Shaping a nanobody against a lasso peptide biosynthesis B2 protein

The starting design is a 125-residue nanobody that sets its three CDR loops and part of its framework against the lasso peptide biosynthesis B2 protein of Brevundimonas sp. Every structure and every change in binding described here is computed, and none is measured.

Target: MSATPTVPPIPPPALPTRTIIHEPLRGPLWSDAASALAALWHIHSARRGHGLRPYLDLPSPTAVQADVSRTIVAGGRFWSLLPYLPVEGECLVRSALLMRFLHGLGLKADWVFGVRLNPFTAHCWVQVDGVCLNDDVERLVAYTPIMVR

Starting nanobody: QVQLQESGGGLVQPGGSLRLSCAASGFTVSNSIVGWFRQAPGKEREFVAASLVITGSTNYADSVKGRFTISTDNAKNTVYLQMNSLNSGDTAVYYCAAHHLIPTRGGSMDGDTYWGQGTQVTVSS

The predicted pose of the binder on its target:
């Protein structure tokens, strides 16, 4: 009998109530460039892999510390880098890139997957402590979170 | 060509069980979120259950929690809905839908949702 992988231990979080995407851009730090390049390399490697799993694989969550303030600021710096990155933007790839960027800085955030029921569609985004880092919260109100990574 | 084919519907007595199948072709279910919906006569389509297939994460409507279970056979590229303890309120046409998650040229998560044709489930005493 072939069974699907186990369900994650944590329930999905509530929808975020704030977003950073409307805030003024912050200039990147030099260390951001290194993390962005490493993240791009991992995404390139994921494209060479099979299916969805390579995009979802990240280091163990227990290997990074939550620091909400630092993570929000790093998310803002990521936005200043994004126009210079060679990435075609679907929510999956952009979220994966942001997650790997944050992990390269030693920062933790929630990668949330949700479904919208009418019409049925899926979407994903990155948030920390109720703050969305890469989407407009008004868009997200139609979605029900079903998974967090 | 992308296609979803439901099967397994039928007539069942209250308290009975059915297992619905949603067989996919043209894409891989493990790269999708798959949902089950139902529509009773004269009512709007309602959500039943969904799964992010690759992780097995699931979400169920309150009306079916504890009675219905999604499972997947990746080798057969098929998602199942096991329906137990059926009652007359479960009578409906059941549809599967899939939203493709893998980045494709010109595609997006928001634009690529596929629906099956539906299978009738009738619960009658």
């Amino acid at each position: 009998m072939s069974a699907t992988p186990t369900v994650p231990p944590i329930p999905p979080p509530a929808l975020p109530t704030r977003t950073i995407i409307h805030e003024p851009l912050r200039g990147p730090l030099w260390s951001d460039a290194a993390s962005a390049l490493a993240a791009l390399w991992h995404i390139h490697s994921a494209r060479r892999g099979h299916g969805l799993r390579p995009y979802l694989d990240l280091p163990s969550p227990t290997a990074v510390q939550a620091d909400v303030s630092r993570t929000i600021v790093a998310g803002g710096r990521f936005w200043s880098l994004l126009p210079y990155l060679p990435v075609e933007g679907e929510c999956l790839v952009r979220s994966a890139l942001l997650m790997r960027f944050l992990h390269g800085l030693g920062l933790k955030a929630d990668w949330v997957f949700g479904v919208r029921l009418n019409p049925f569609t899926a979407h994903c985004w990155v948030q920390v402590d109720g703050v969305c880092l890469n989407d407009d919260v008004e868009r997200l109100v139609a979605y029900t979170p079903i998974m967090v990574r | 060509q992308v296609q979803l084919q439901e099967s397994g519907g039928g007539l069942v007595q209250p308290g009975g069980s059915l297992r619905l199948s949603c067989a996919a072709s043209g894409f891989t279910v493990s790269n999708s979120i798959v949902g089950w919906f139902r529509q009773a006569p004269g009512k709007e389509r309602e959500f039943v259950a969904a799964s992010l297939v690759i992780t097995g994460s699931t979400n169920y409507a309150d009306s079916v929690k504890g009675r219905f279970t999604i499972s997947t056979d990746n080798a057969k590229n098929t998602v199942y809905l096991q329906m137990n303890s059926l009652n007359s309120g479960d009578t409906a046409v059941y549809y599967c839908a899939a939203h493709h998650l893998i980045p494709t040229r010109g595609g997006s998560m928001d634009g690529d949702t596929y629906w099956g044709q539906g299978t009738q489930v009738t619960v009658s005493s």

Residues are numbered sequentially along each chain, not by an antibody scheme. Binder F37, A97, T113 and W115 surround F120, on a target loop. Binder I33, L52, T55, S57 and N59 cover a hydrophobic patch of target strands that includes F113, V115, I146 and M147. Binder N31, I54, L101 and I102 gather around the target's own L52, in a helix. Mutations are always in the binder, and each mutant is built on and compared with the best design so far, called the template.

What happens with A97->W and M109->F, when A97 rests on target F120 and M109 on target C91, A122 and H123?

Prediction: The mutant underperforms in silico. W97 adds target V115 and F109 adds target L92, F113 and C124, while binder I33 loses target A122. The larger rings may crowd their neighbours, so more contact need not mean a better fit.

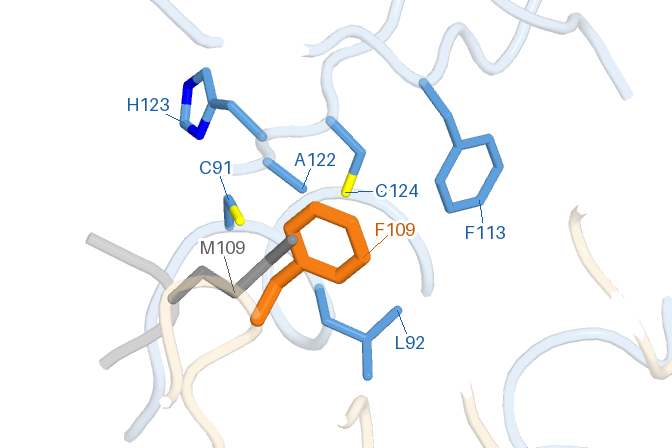
M109->F, with the old side chain gray, the new one orange, and target residues including C91, F113 and H123 blue. Each close-up shows one of several predicted models, with close polar atoms joined by dashes; only those that persist from model to model count as bonds in the text.

Binder I33 touches target V115, F120, A122 and I146, T55 touches target M147, and T58 grazes target I146. How do I33->W, T55->W and T58->L fare?

Prediction: They are expected to reduce affinity. W55 gains target L56, F113 and R149, but W33 gives up target I146, L58 makes no lasting contact, and binder L52 and S57 leave target M147. The tryptophans seem to displace existing packing.

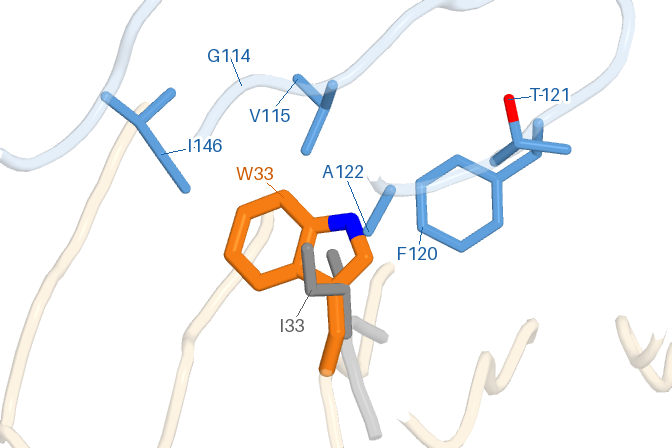
I33->W beside target V115, F120, A122 and I146.

What about S30->D, N31->D and L101->F? All three sit by target L52: S30 brushes it, L101 leans on it, and N31 hydrogen bonds to its backbone while touching target G51.

Prediction: This mutant is predicted to bind better and becomes the template. F101 extends to target F113, A122 and H123. D31 keeps the hydrogen bond and adds packing against target L52, while D30 stays peripheral. The phenyl ring plausibly fills space between helix and strands, though its effect cannot be separated from that of the aspartates.

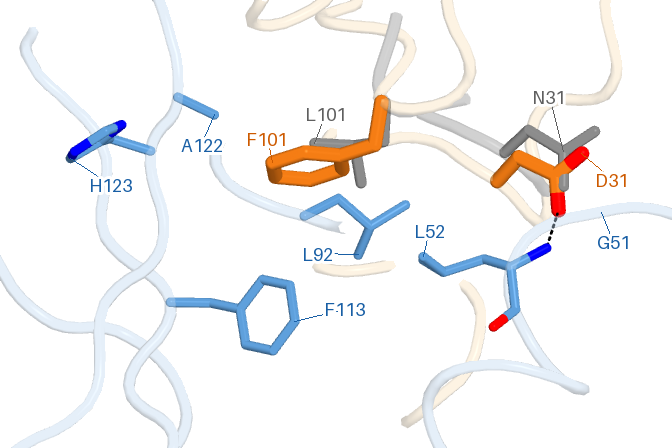
L101->F and N31->D among target G51, L52, F113, A122 and H123.

Do D30->V and S51->A matter, given that D30 only skims target L52 and S51 target I146?

Prediction: Expected affinity is about the same, so the template stays. V30 has no stable partner and A51 still skims target I146. Neither position appears to contribute much in this template.

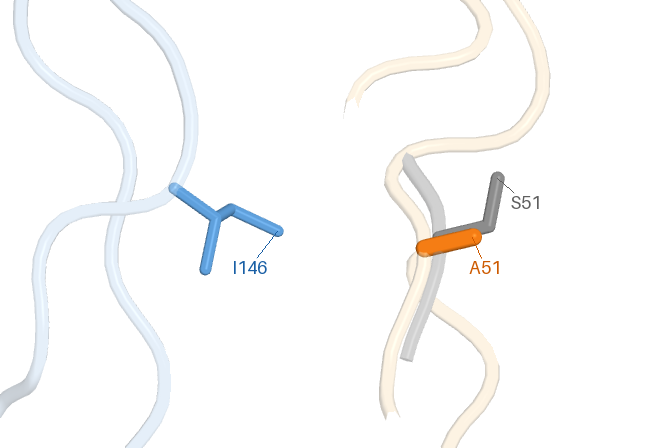
S51->A next to target I146.

Binder L52 lies against target F113 and M147, I54 against target L52, R53 and L56, and T113 touches target F120 and hydrogen bonds to its backbone. What follows from L52->K, I54->N and T113->I?

Prediction: The mutant is expected to be a far weaker binder, and it cannot be placed reliably on the target. Likely causes are charged and polar groups facing hydrophobic surface, and the loss of threonine's hydrogen-bonding hydroxyl.

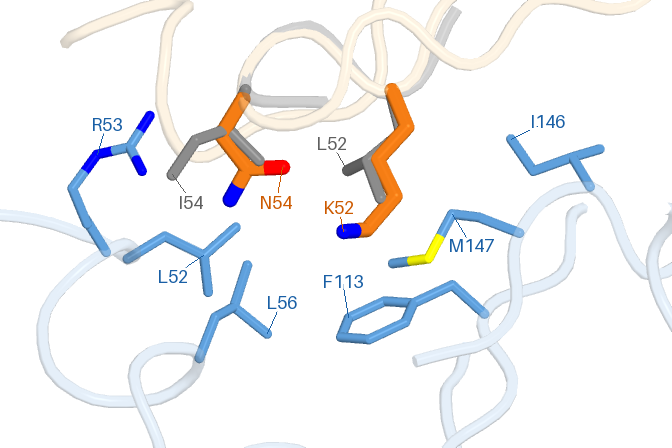
L52->K and I54->N, overlaid on the template's pose, near target L52, L56, F113 and M147.

How does the template take D31->T, I54->P and F101->W? D31 holds target G51 and L52, I54 meets target L52, R53 and L56, and F101 spans target L52, F113, A122 and H123.

Prediction: The result is a poorer predicted binder, with a shifted pose. T31 loses the hydrogen bond to target L52, W101 trades target H123 for L92, and P54 keeps the helix contacts. Binder I33 slips off target V115 and A122. The missing bond or the larger ring may unseat the loops.

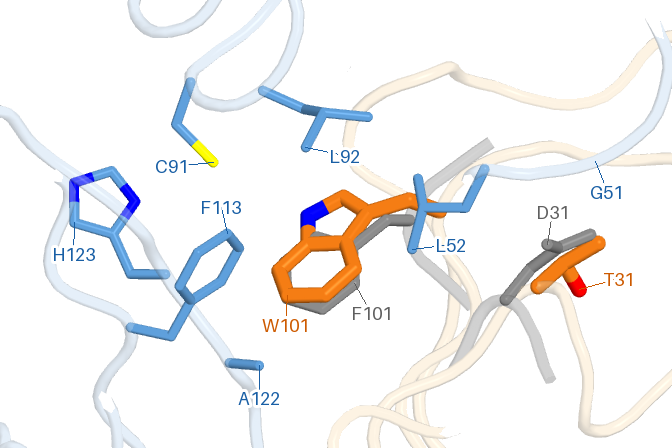
F101->W and D31->T with target G51, L52, L92, F113 and H123.

S51 grazes target I146, binder L52 covers target F113 and M147, and A97 meets target F120. What do S51->E, L52->W and A97->F do?

Prediction: This combination is predicted to bind worse. W52 adds target L52 and L56, F97 still meets only target F120, and E51 skims target M147. The pose moves and binder D31 loses its hold on target G51 and L52, suggesting that the added bulk levers CDR1 away.

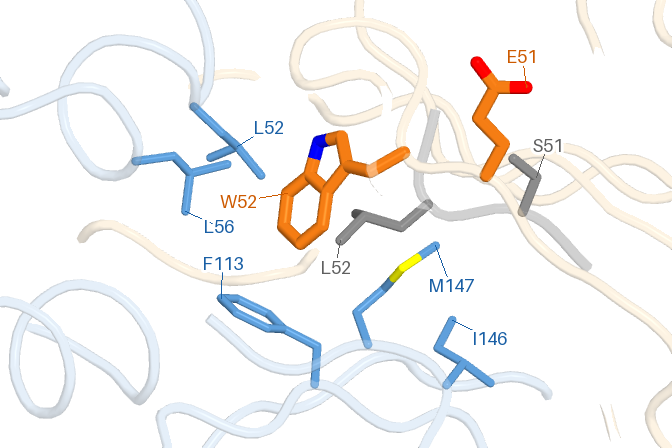
L52->W and S51->E facing target L52, L56, F113, I146 and M147.

Where do I54->V, I102->L and D110->E lead? I54 sits on target L52, R53 and L56, I102 on target G51 and Y55, and D110 hydrogen bonds to the backbone of target C91.

Prediction: The mutant performs about level in silico and is not kept. V54 drops target L56 but makes a backbone hydrogen bond to target R53, L102 adds target L52, and E110 exchanges its bond for a salt bridge with target R139. These conservative changes may be neutral or may cancel out.

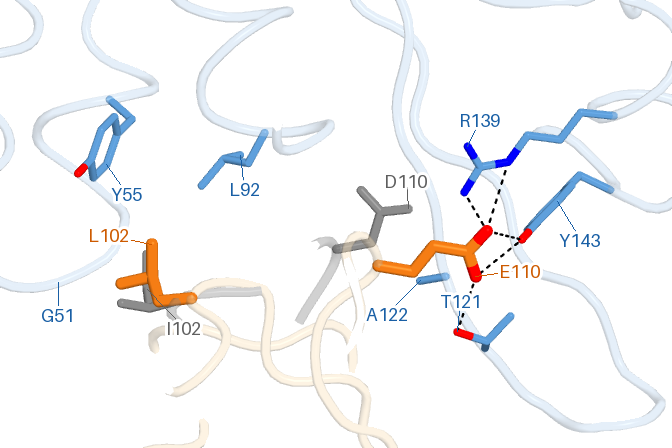
I102->L and D110->E near target G51, Y55, L92 and R139.

I33 contacts target V115, A122 and I146, I54 the target helix around R53, and H99 hydrogen bonds to target T121 and the backbone of A122. What is the effect of I33->Y, I54->W and H99->I?

Prediction: They are expected to reduce affinity sharply. Y33 trades target A122 for F120, W54 reaches target M147, and I99 packs without histidine's hydrogen bonds. The pose shifts and binder D31 detaches. New polar contacts appear elsewhere, but apparently cannot offset the bulk and the lost bonds.

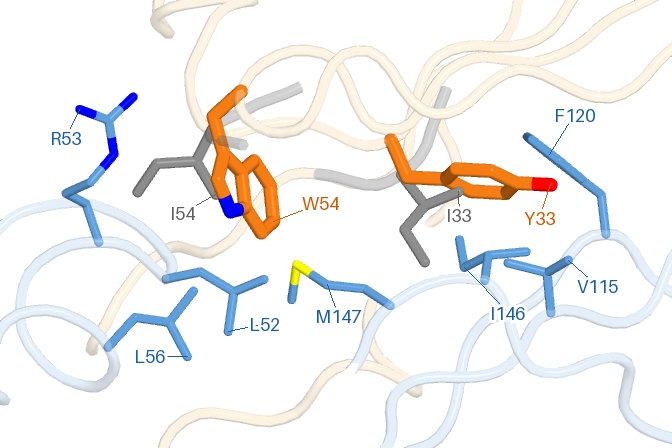
I54->W and I33->Y against target R53, L56, V115, F120 and M147.

What comes of D31->L, I54->R and S57->T, where D31 bonds to the backbone of target L52, I54 touches target L52, R53 and L56, and S57 touches target M147?

Prediction: The mutant is a much poorer predicted binder, with no dependable pose. Leucine cannot replace aspartate's hydrogen bond, and an arginine beside target R53 may be repelled.

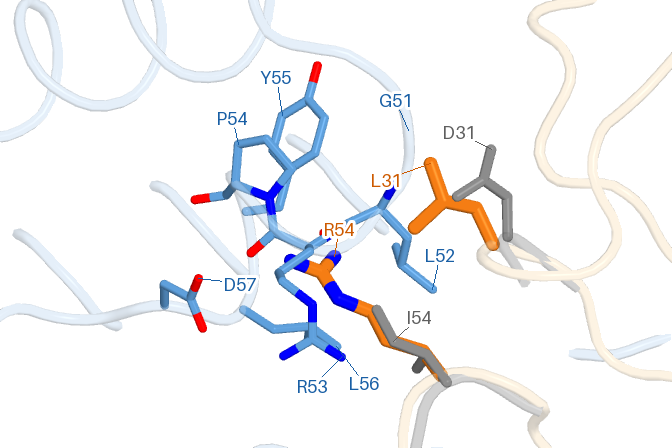
I54->R and D31->L, overlaid on the template's pose, by target G51, L52, R53 and L56.

And D31->G with A98->N? D31 engages target G51 and L52, whereas A98 only brushes target F120.

Prediction: The pair underperforms in silico. G31 retains just a faint touch on target L52, and N98 remains marginal. Losing the aspartate's packing and hydrogen bond is the simplest explanation, although N98 could also disturb the base of CDR3.

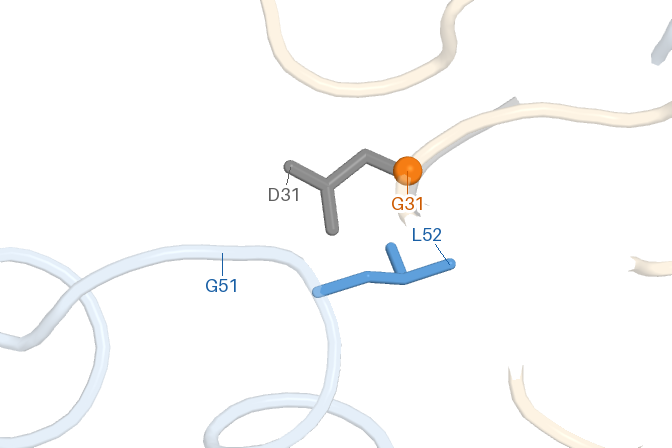
D31->G beside target G51 and L52.

How do D31->L and S57->T behave alongside I33->L? In the template, D31 holds target G51 and L52, S57 meets target M147, and I33 meets target V115, A122 and I146.

Prediction: The mutant is predicted to bind far worse. L31 touches only target G51, L33 swaps target I146 for F120, and T57 stays on target M147. Again a decline accompanies the loss of D31's hydrogen bond, though the contacts do not fully explain its size.

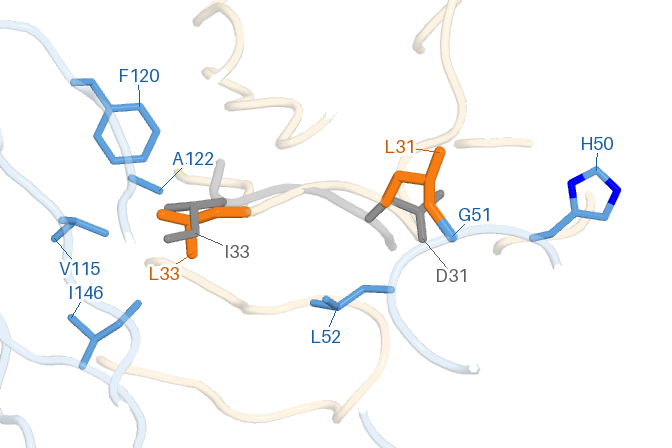
I33->L and D31->L with target G51, L52, V115, F120 and I146.

S51 lies at the edge of target I146, I54 on target L52, R53 and L56, and P103 on target E90. What do S51->N, I54->F and P103->A bring?

Prediction: This is expected to be a weaker binder. F54 loses target L52, A103 hardly reaches target E90, and N51 finds no steady partner. Binder L52 also leaves target F113. The ring may fit the helix poorly, and removing proline may loosen CDR3.

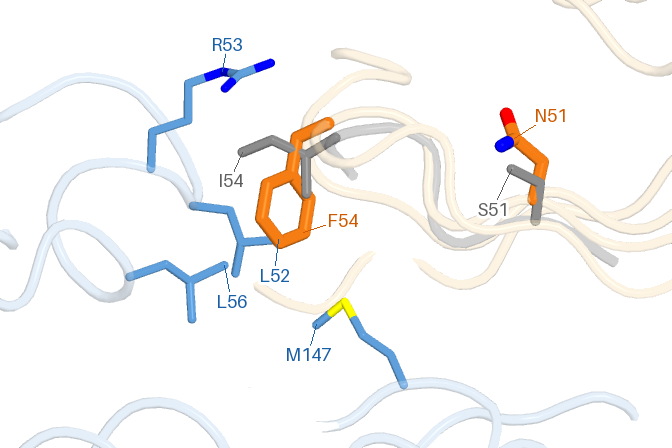
I54->F and S51->N near target L52, R53, L56 and M147.

What if the mutations are I33->V and I54->V, with I33 on target V115, A122 and I146, and I54 on target L52, R53 and L56?

Prediction: The mutant outperforms the template in silico and replaces it. Both valines keep those contacts, V33 adds target F120, and the backbone of V54 hydrogen bonds to target R53. Binder D30 now forms a salt bridge with that arginine too. Trimming a carbon from each side chain may let the loops settle closer.

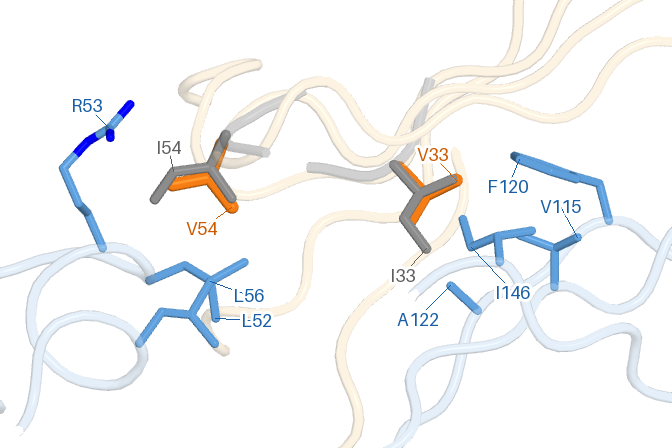
I33->V and I54->V among target L52, R53, L56, V115, F120 and I146.

D30 pairs with target R53, V33 touches target V115, F120, A122 and I146, and F101 now touches target C91, F113, A122 and H123. How do D30->I, V33->I and F101->L compare?

Prediction: They are expected to reduce affinity greatly. I33 has the same partners as valine, but I30 loses the salt bridge and L101 reaches only target L52. The pose changes, and binder D110 parts from target C91 and R139. The lost ring and charge pairs probably matter most.

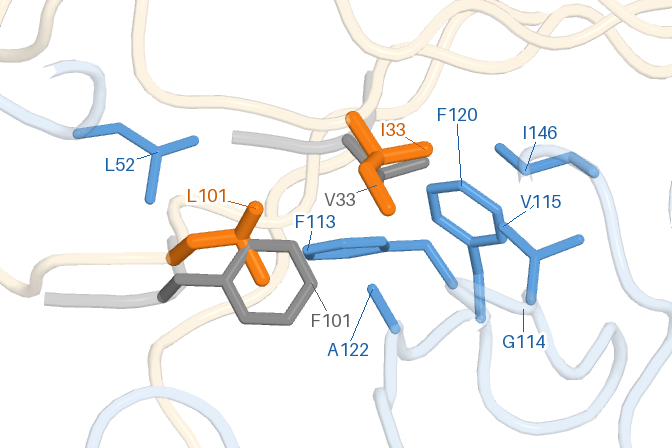
V33->I and F101->L by target L52, F113, V115, F120 and A122.

What results from V33->A, S57->N and M109->P? V33 rests on target V115, F120, A122 and I146, S57 on target M147, and M109, in this template, on target E88 and G89.

Prediction: These mutations are expected to enhance affinity and are carried forward. N57 hydrogen bonds to the backbone of target I146 and lies against both I146 and M147, while A33 and P109 make only glancing contacts. The new bond may outweigh the lost packing, and proline may stiffen CDR3, but no single mutation can be credited.

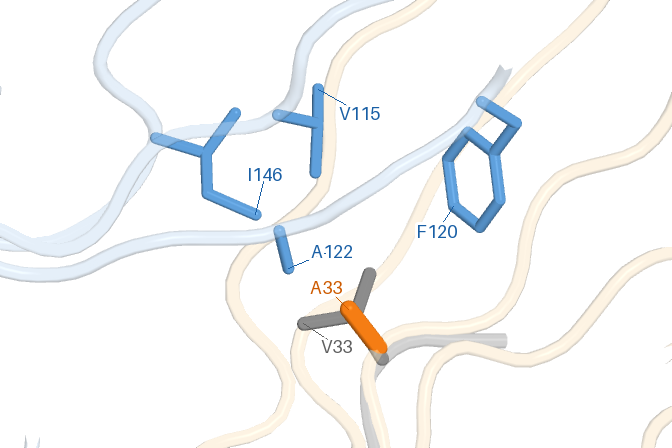
V33->A facing target V115, F120, A122 and I146.

A33 lightly touches target V115, F120 and A122, V34 grazes target F120, and A97 presses on that same ring. What happens with A33->K, V34->H and A97->T?

Prediction: The mutant underperforms heavily in silico, and no trustworthy pose emerges. Lysine would bury a charge against hydrophobic surface, while the other two mutations may disturb the nanobody's core or its fit around target F120.

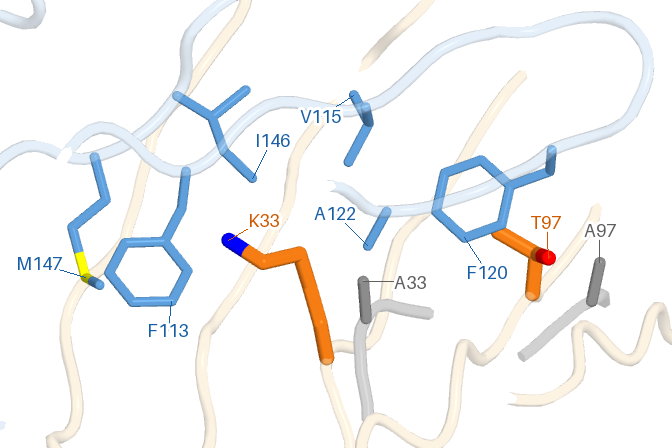
A33->K and A97->T near target V115, F120, A122 and I146.

The best design overall carries S30->D, N31->D, I33->A, I54->V, S57->N, L101->F and M109->P. It is expected to be a far stronger binder than the start, and its interface is modelled with confidence.

Final nanobody: QVQLQESGGGLVQPGGSLRLSCAASGFTVDDSAVGWFRQAPGKEREFVAASLVVTGNTNYADSVKGRFTISTDNAKNTVYLQMNSLNSGDTAVYYCAAHHFIPTRGGSPDGDTYWGQGTQVTVSS

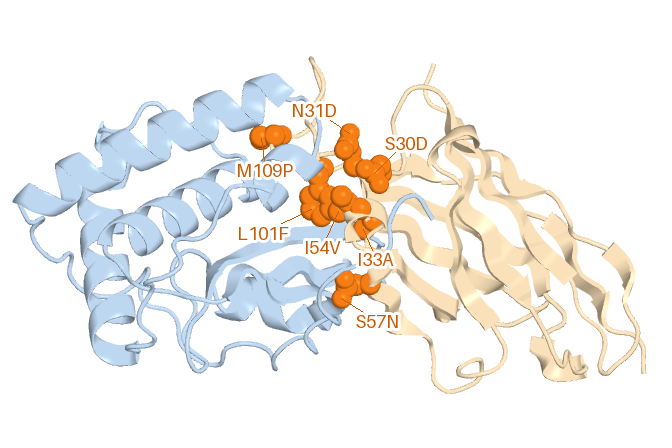
The final complex, with the target pale blue, the binder pale orange, and side chains that differ from the start as orange spheres.

The predictions favor a closely fitted hydrophobic centre. Binder F37, A97, T113 and W115 enclose target F120, binder L52 covers target F113 and M147, and a phenylalanine at binder position 101 links target L52 with F113, A122 and H123. Compact side chains are preferred nearby: alanine or valine at binder position 33, valine at 54 and alanine at 97.

Around that centre, they favor polar groups with definite partners. Binder D31 and N57 hydrogen bond to the target backbone at L52 and I146, binder D30 and D110 pair with target R53 and R139, and binder H99 lies along target T121 and A122. Every mutant that replaces D31 is a poorer predicted binder.

The predictions disfavor large aromatics at binder positions 33, 52, 54 and 97, and positive charges at 33, 52 and 54. Because the mutations always come in groups, these preferences are inferred from patterns, and the most useful one is that extra bulk often gains contacts locally while costing contacts elsewhere.